Target, a bacterial MmcQ/YjbR family DNA-binding protein: MTASRKGLTFEDIRRIALSFPGVEEGTSYGTPAFRVSRKFITRLHDEGEAMVMRMPFEEREMLMAREPETYFITDHYRDYPTVLVRISAVAEPVFRTLFERNWRAAAAKKHLKEFDGV

Starting nanobody, numbered sequentially along the chain: QVQLQESGGGLVQPGGSLRLSCAASGLINSYALMSWYRQAPGKERELVATTLLDGDYEQYADSVKGRFTISRDNAKNTVSLQMNSLKPEDTAVYYCNLLIIGIRGISDYWGQGTQVTVSS

Computed backbone of the complex, before any changes:
Amino acid sequence: MTASRKGLTFEDIRRIALSFPGVEEGTSYGTPAFRVSRKFITRLHDEGEAMVMRMPFEEREMLMAREPETYFITDHYRDYPTVLVRISAVAEPVFRTLFERNWRAAAAKKHLKEFDGV
Amino acid sequence: QVQLQESGGGLVQPGGSLRLSCAASGLINSYALMSWYRQAPGKERELVATTLLDGDYEQYADSVKGRFTISRDNAKNTVSLQMNSLKPEDTAVYYCNLLIIGIRGISDYWGQGTQVTVSS
């Protein structure tokens, strides 16, 4: 087995999130959360081992099938378009892509222009 | 569109080896996982091994750990599965799968499959 450099710490998550224009850290349901323009992007799950991220049901199922140790849900999220992303198992480039996708859905035009270099 | 082509299947005796290969055609400019799945008659398709196309990540099903090795060729869009110490229960159609993780969505692509038969 090749030694894996996959997996992050919450400090890595914070660094990645705060690198996006307009992102601020706060709390949601008692755990750290990240928002842009006061709109939710993600938060640390109650167990502290995963990030709670919006994801369409079909995409969630595709990820969970391939990497069940990384992508999972609890019964609470069964009927919500949401996936839990285990911090210690997710690769940084993948997390960055998932974060950017959700950030773009929430960010103001000025933030999008800043990120895209226009 | 991305197209996948598997090769390398065949008939082999127990204890033997085979090397499967999967070539992806098309532009991949997002993060991607390439995986091998297998499906035996009357069974559900199961994940065998996964690798990150542009990084250090490998995952194996418990049933193949230590016997199978997923690897990438120098051309980033090609992966191989080295299968050693083959057993009759490894008999299945093996499918290559590409999962693309992009800012606009997550989508997957499947090859047509290659038969591996382990029998005396």
């Amino acid at each position: 087995m090749t030694a894996s450099r996959k997996g992050l710490t919450f400090e890595d998550i914070r660094r990645i999130a705060l690198s996006f224009p307009g992102v601020e850290e706060g709390t949601s349901y008692g755990t750290p959360a990240f928002r842009v323009s006061r709109k939710f992007i993600t938060r640390l799950h109650d167990e502290g081992e995963a990030m709670v991220m919006r994801m369409p049901f079909e995409e969630r199922e595709m990820l969970m099938a391939r990497e069940p140790e990384t992508y999972f849900i609890t019964d609470h999220y069964r009927d919500y378009p949401t996936v839990l992303v285990r911090i210690s198992a997710v690769a940084e480039p993948v997390f960055r892509t998932l974060f950017e996708r959700n950030w773009r859905a929430a960010a103001a035009k000025k933030h999008l222009k800043e990120f895209d270099g226009v | 569109q991305v197209q996948l082509q598997e090769s390398g299947g065949g008939l082999v005796q127990p204890g033997g080896s085979l090397r499967l290969s999967c070539a992806a055609s098309g532009l991949i400019n997002s993060y991607a996982l390439m995986s091998w799945y297998r499906q035996a008659p009357g069974k559900e398709r199961e994940l065998v091994a996964t690798t990150l196309l542009d990084g250090d990540y490998e995952q194996y099903a418990d049933s193949v750990k230590g016997r199978f090795t997923i690897s990438r060729d120098n051309a980033k869009n090609t992966v191989s599965l080295q299968m050693n110490s083959l057993k009759p229960e490894d008999t299945a159609v093996y499918y290559c799968n590409l999962l693309i993780i992009g800012i606009r969505g997550i989508s997957d692509y499947w090859g047509q499959g290659t038969q591996v038969t382990v029998s005396s």

All structures and outcomes here are computed predictions, not experimental measurements.

## Mutant 1: I103L

The binder's Ile103, in CDR3, packs against target Glu100. What I103L does to predicted binding is leave it about as is. Leucine keeps that contact and adds target Arg101, while binder Asp108 slips off target Met62. Either hydrophobic isomer seems to suit this helix surface, and Ile103 stays.

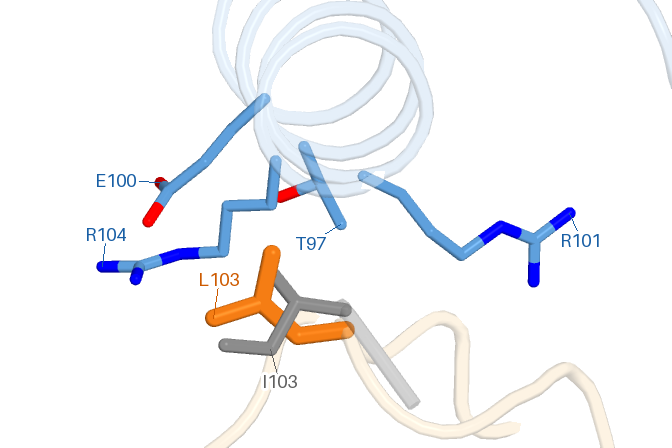
I103L near target Glu100 and Arg101, with the old side chain gray, the new one orange and target residues blue. The close-ups each come from a single predicted structure, whose polar contacts are dashed; the text counts only contacts that most of the models share.

## Mutant 2: I101V

Ile101, also in CDR3, rests on target Leu63 and Val94. Compared with the parent sequence, I101V produces roughly equivalent predicted binding. The shorter valine trades both contacts for target Thr97, which suggests that neither is essential. The parent sequence is unchanged.

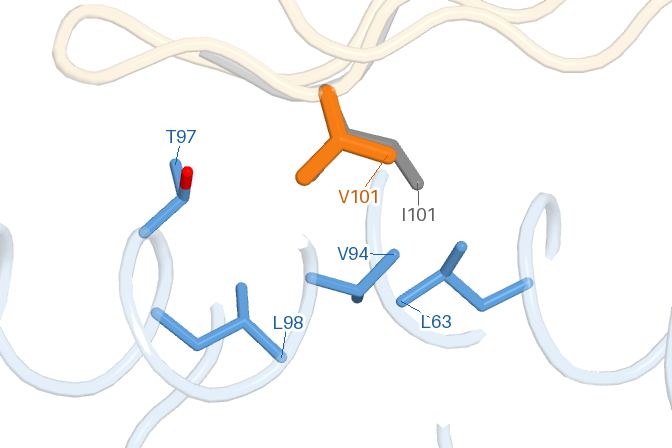
I101V beside target Leu63, Val94 and Thr97.

## Mutant 3: Y31S and G102S

In CDR1, Tyr31 covers target Pro93 and Val94; in CDR3, Gly102 only grazes target Thr97 and Arg101. What Y31S and G102S do, basically, is boost predicted binding.

Ser31 hydrogen-bonds to the backbone of target Pro93, while Ser102 remains peripheral. Binder Tyr37 and Tyr57 gain hydrogen bonds to the target backbone at Arg66 and Ala89 respectively, and binder Leu99 reaches target Leu63. Losing the bulky ring may let the binder settle closer, though neither replacement is tested alone. Both carry forward.

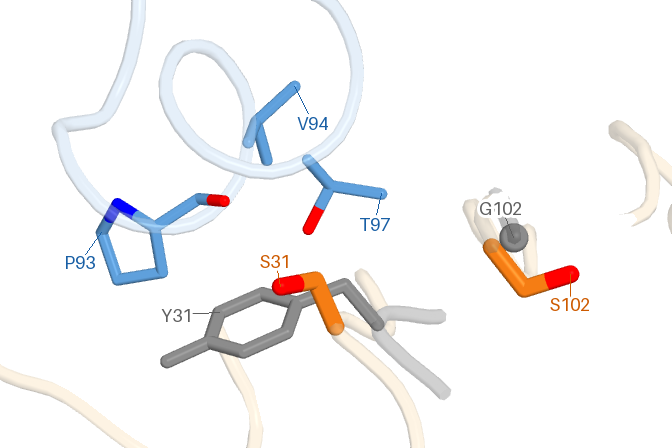
Y31S and G102S with target Pro93, Val94 and Thr97.

## Mutant 4: I103L and D108E

Binder Ile103 now contacts target Glu100, Arg101 and Arg104. Asp108, in CDR3, touches target Met62 and forms a salt bridge with target Arg66. Together, I103L and D108E weaken predicted binding.

Leu103 misses target Arg104, Glu108 loses the salt bridge, and the backbone bonds from binder Tyr37 and Tyr57 disappear. Since I103L was neutral earlier, the longer acid is the likelier cause: the charge is the same, but perhaps misplaced. Neither is kept.

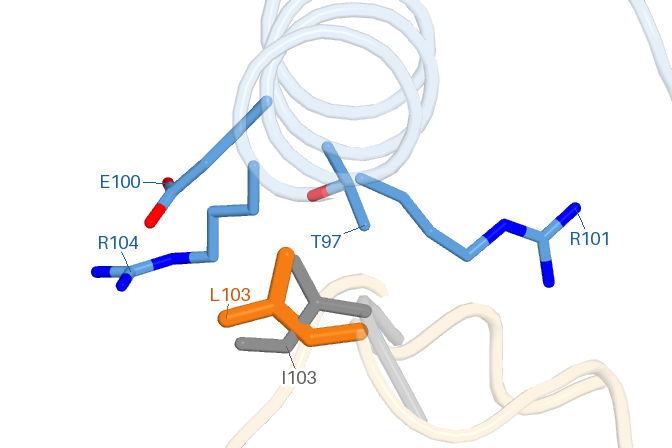
I103L among target Glu100, Arg101 and Arg104.

## Mutant 5: S31K and Y57E

Binder Ser31 bonds to the backbone of target Pro93. Tyr57, in CDR2, bonds to the backbone of target Ala89 and packs on target Ala91. Against the parent sequence, S31K with Y57E produces much looser predicted binding.

Lys31 touches target Pro93 without the hydrogen bond, and Glu57 gives up the tyrosine's contacts to sit near target Glu67. Lost bonds and repulsion between the acids may both contribute. The pair is discarded.

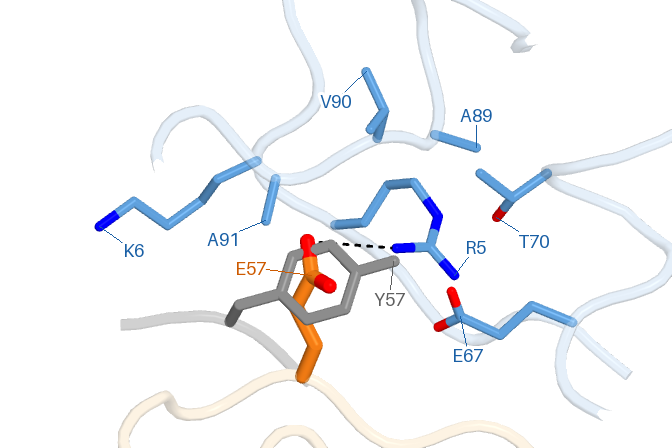
Y57E near target Glu67, Ala89 and Ala91.

## Mutant 6: D56L and S102Q

Asp56, in CDR2, has no lasting target contact, and binder Ser102 brushes target Thr97 and Arg101. What D56L and S102Q do is sharply reduce predicted binding. Leu56 skims target Arg5, Gln102 stays marginal, and binder Leu99 leaves target Leu63. These small changes do not explain so large a drop, and the parent sequence stands.

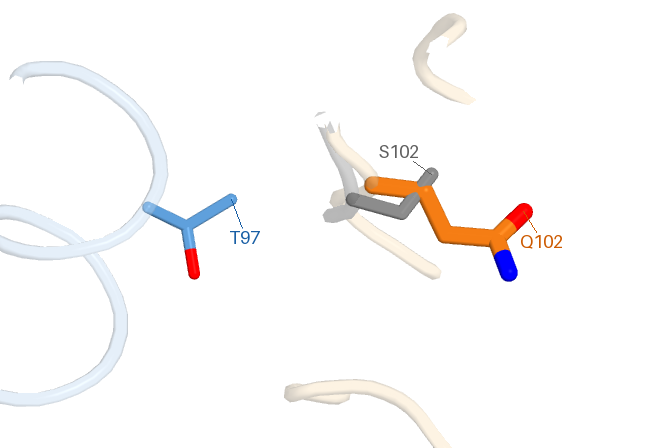
S102Q beside target Thr97.

## Mutant 7: L99I

Leu99, in CDR3, packs against Met62 and Leu63 on a target helix. What L99I does to predicted binding is weaken it. Isoleucine contacts target Arg66 instead, and binder Tyr37 and Tyr57 lose their bonds to the target backbone. Branching closer to the main chain probably fits this hydrophobic patch less well, so Leu99 stays.

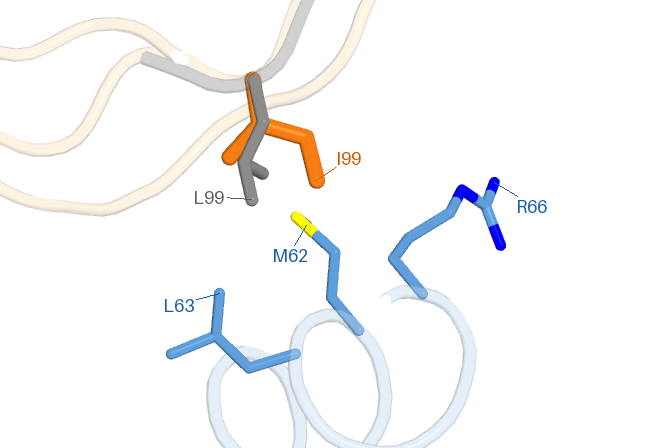
L99I against target Met62, Leu63 and Arg66.

## Mutant 8: L52I and D56G

In CDR2, Leu52 leans on target Pro93, while Asp56 has no consistent partner. L52I with D56G produces looser predicted binding than the parent sequence.

Ile52 only just reaches target Ala91, Gly56 finds no partner, and the same Tyr37 and Tyr57 bonds from the binder break. Poorer packing or a more flexible loop could be responsible. Both are dropped.

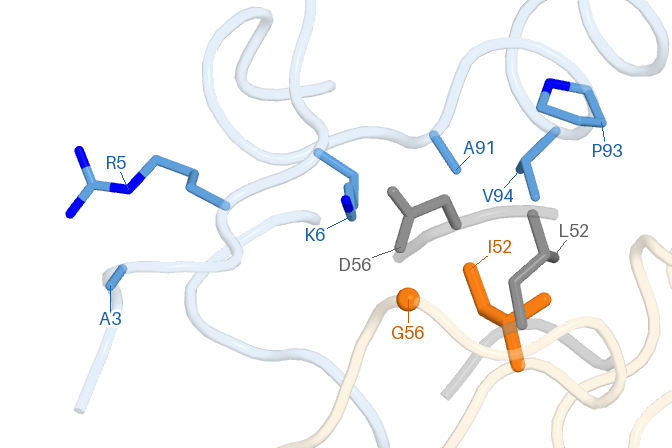
L52I and D56G near target Arg5, Ala91 and Pro93.

## Mutant 9: D56P and S102K

Binder Asp56 still lacks a stable contact, and Ser102 lies at the fringe of target Thr97 and Arg101. D56P and S102K basically leave predicted binding as it was.

Pro56 packs on target Arg5, and binder Glu58 forms a backbone-to-backbone hydrogen bond with that arginine. Lys102 stays peripheral, and binder Ile103 loses target Arg104. Gains and losses may cancel, and neither replacement is adopted.

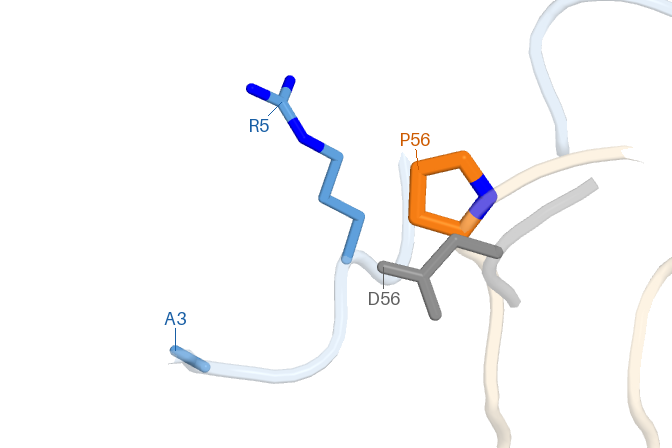
D56P beside target Ala3 and Arg5.

## Mutant 10: N97E

Asn97, at the base of CDR3, makes only glancing contact with target Arg66. N97E leaves predicted binding about as is. Glutamate forms a salt bridge with the arginine, but binder Tyr37 loses both its packing and its backbone bond there. One interaction apparently displaces others, and Asn97 remains.

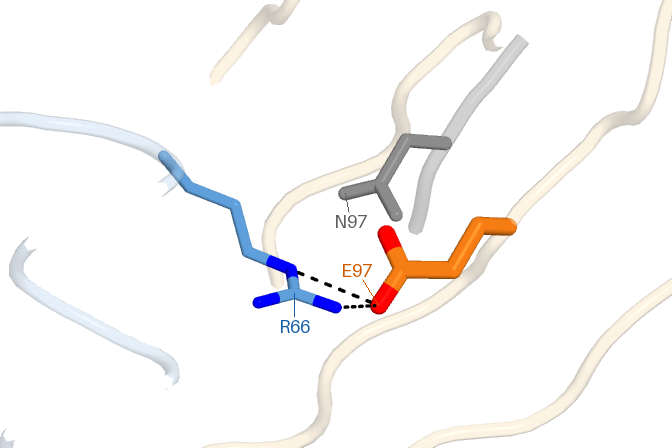
N97E next to target Arg66.

## Mutant 11: L33Y and L52E

Leu33, in CDR1, hardly reaches target Glu67, and binder Leu52 rests on target Pro93. Compared with the parent sequence, L33Y with L52E produces tighter predicted binding.

The pose shifts. Tyr33 packs on target Glu67 and hydrogen-bonds to it, while Glu52 forms a salt bridge with target Arg5 despite lying near that same acid. Around target Arg66, binder Thr50 adds packing, Tyr57 bonds to the backbone, and Tyr37 exchanges its backbone bond for another hydrogen bond. Polar side chains seem to suit these charged target loops, although the credit cannot be divided. Both join the parent sequence.

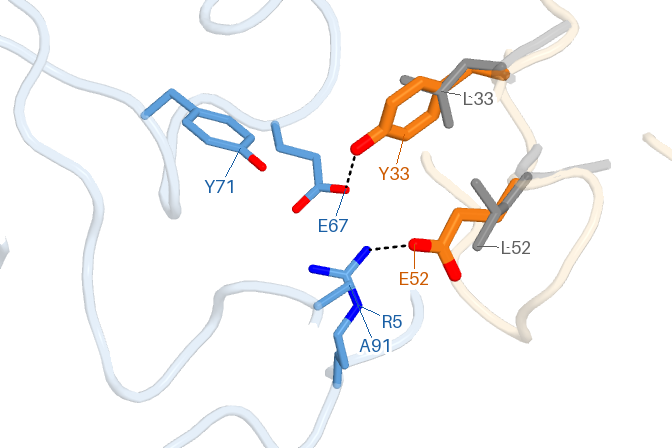
L33Y and L52E near target Arg5 and Glu67, with the old binder laid onto the new pose.

## Mutant 12: I106F

Ile106, in CDR3, packs against target Met55, Glu59, Met62 and Leu63, with a backbone hydrogen bond to Glu59. What I106F does is boost predicted binding.

Phenylalanine retains all these contacts and extends to target Leu98. The larger ring probably fills this mostly hydrophobic pocket better, even though binder Ile101 lets go of target Leu63 and Val94. Phe106 carries forward.

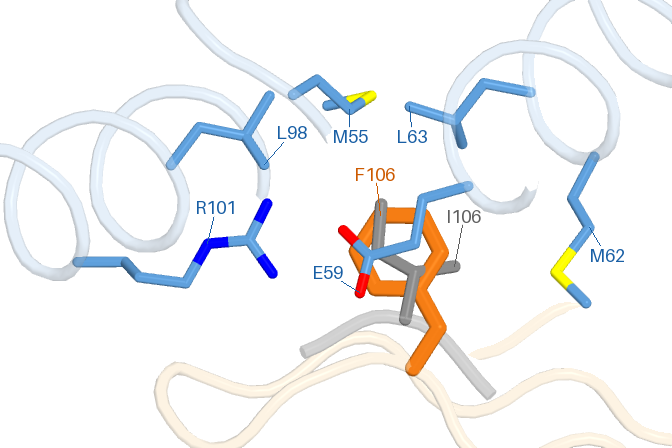
I106F among target Met55, Glu59, Met62, Leu63 and Leu98.

## Mutant 13: Y57K and D108W

Binder Tyr57 now bonds to the backbone of target Arg66 and lies against target Glu67; binder Asp108 touches target Met62. What Y57K and D108W do to predicted binding is weaken it.

Lys57 forms a salt bridge with target Glu67 and bonds to the backbone of target Ala89, while Trp108 stays on target Met62. However, binder Glu52 loses its bridge to target Arg5, and Phe106 loses target Met62. These losses may outweigh the new charge pair, and the mutant is set aside.

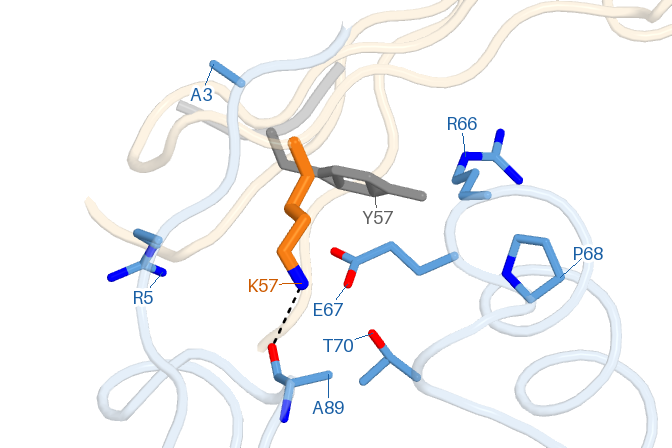
Y57K near target Arg66, Glu67 and Ala89.

## Mutant 14: D108H

Binder Asp108 packs on target Met62. D108H produces far looser predicted binding than the parent sequence. The mutant has no reliable pose, so contacts cannot explain the result. A small acid may suit the neighborhood of target Arg66, which would also fit the glutamate and tryptophan mutants. Asp108 stays.

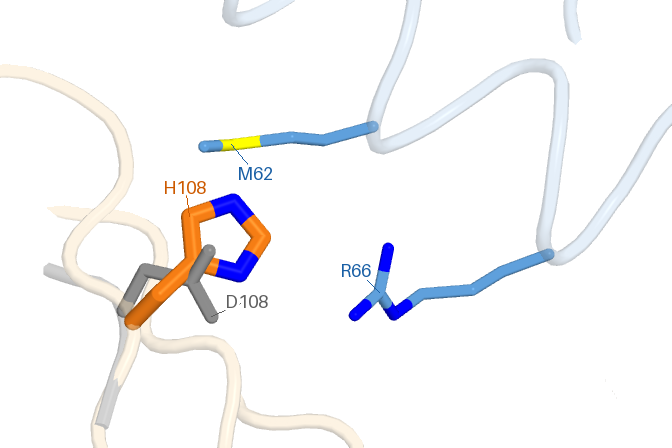
D108H near target Met62 and Arg66, with the mutant laid onto the earlier design's pose.

## Mutant 15: Y57A and L99G

Binder Tyr57 engages target Arg66 and Glu67, and binder Leu99 packs on target Met62 and Arg66. What Y57A and L99G do is greatly reduce predicted binding.

Ala57 keeps only the Glu67 contact, Gly99 has no steady partner, and the pose moves. Binder Glu52 switches from target Arg5 to Lys6, and Phe106 loses target Leu98 and its backbone bond to Glu59. Removing both large side chains probably undermines the binder's footing. Neither replacement is retained.

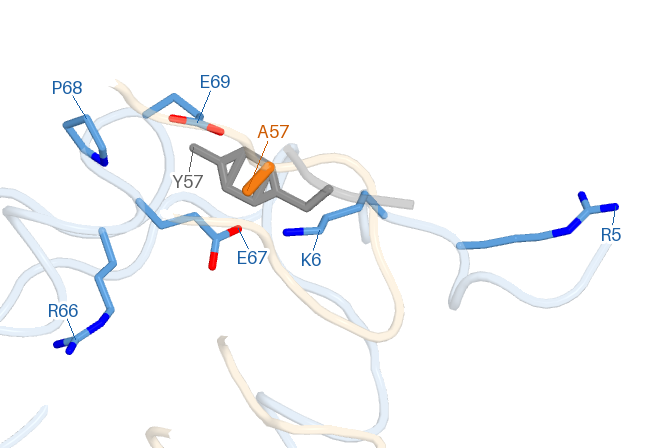
Y57A near target Arg66, Glu67 and Pro68.

## Mutant 16: Y57A and L99I

Binder Tyr57 and Leu99 again start out on target Arg66, also touching target Glu67 and Met62 respectively. Y57A with L99I weakens predicted binding severely.

Ile99 preserves leucine's contacts, but Ala57 loses its hold, and binder Phe106 loses its backbone bond to target Glu59. The missing tyrosine is a plausible cause, though L99I alone was also unfavorable earlier. The parent sequence stands.

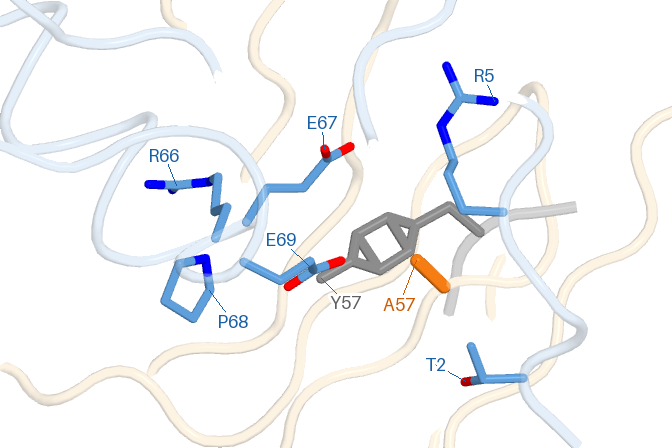
Y57A beside target Arg66 and Glu67.

## The final design and the target's preferences

The best design is mutant 12, carrying Y31S, L33Y, L52E, G102S and I106F. It has a confidently modelled interface and is predicted to bind far better than the start.

Final sequence: QVQLQESGGGLVQPGGSLRLSCAASGLINSSAYMSWYRQAPGKERELVATTELDGDYEQYADSVKGRFTISRDNAKNTVSLQMNSLKPEDTAVYYCNLLIISIRGFSDYWGQGTQVTVSS

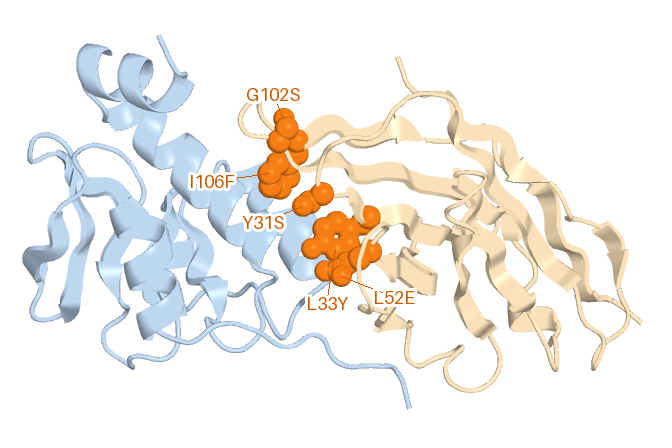
The final complex, with the target pale blue, the binder pale orange and side chains that differ from the start as orange spheres.

The predictions favor hydrophobic CDR3 side chains against the target's helices: phenylalanine at binder position 106 for the pocket lined by Met55, Met62, Leu63 and Leu98, and leucine at 99 against Met62 and Arg66. Binder positions 101 and 103 each tolerate a conservative replacement.

At the charged part of the target, they favor hydrogen-bonding partners. Binder Tyr37, Tyr57 and Asn97 bond to target Arg66, while binder Tyr33 and Glu52, gained as a pair, engage target Glu67 and Arg5. Ser31 and Ser102 in the binder are likewise supported only together.

The predictions argue against shrinking or rebranching binder Leu99 and against replacing Tyr57 or Asp108, although Tyr57 is only ever changed alongside another residue. They also suggest avoiding new salt bridges that cost existing contacts, since such trades bring no computed gain here.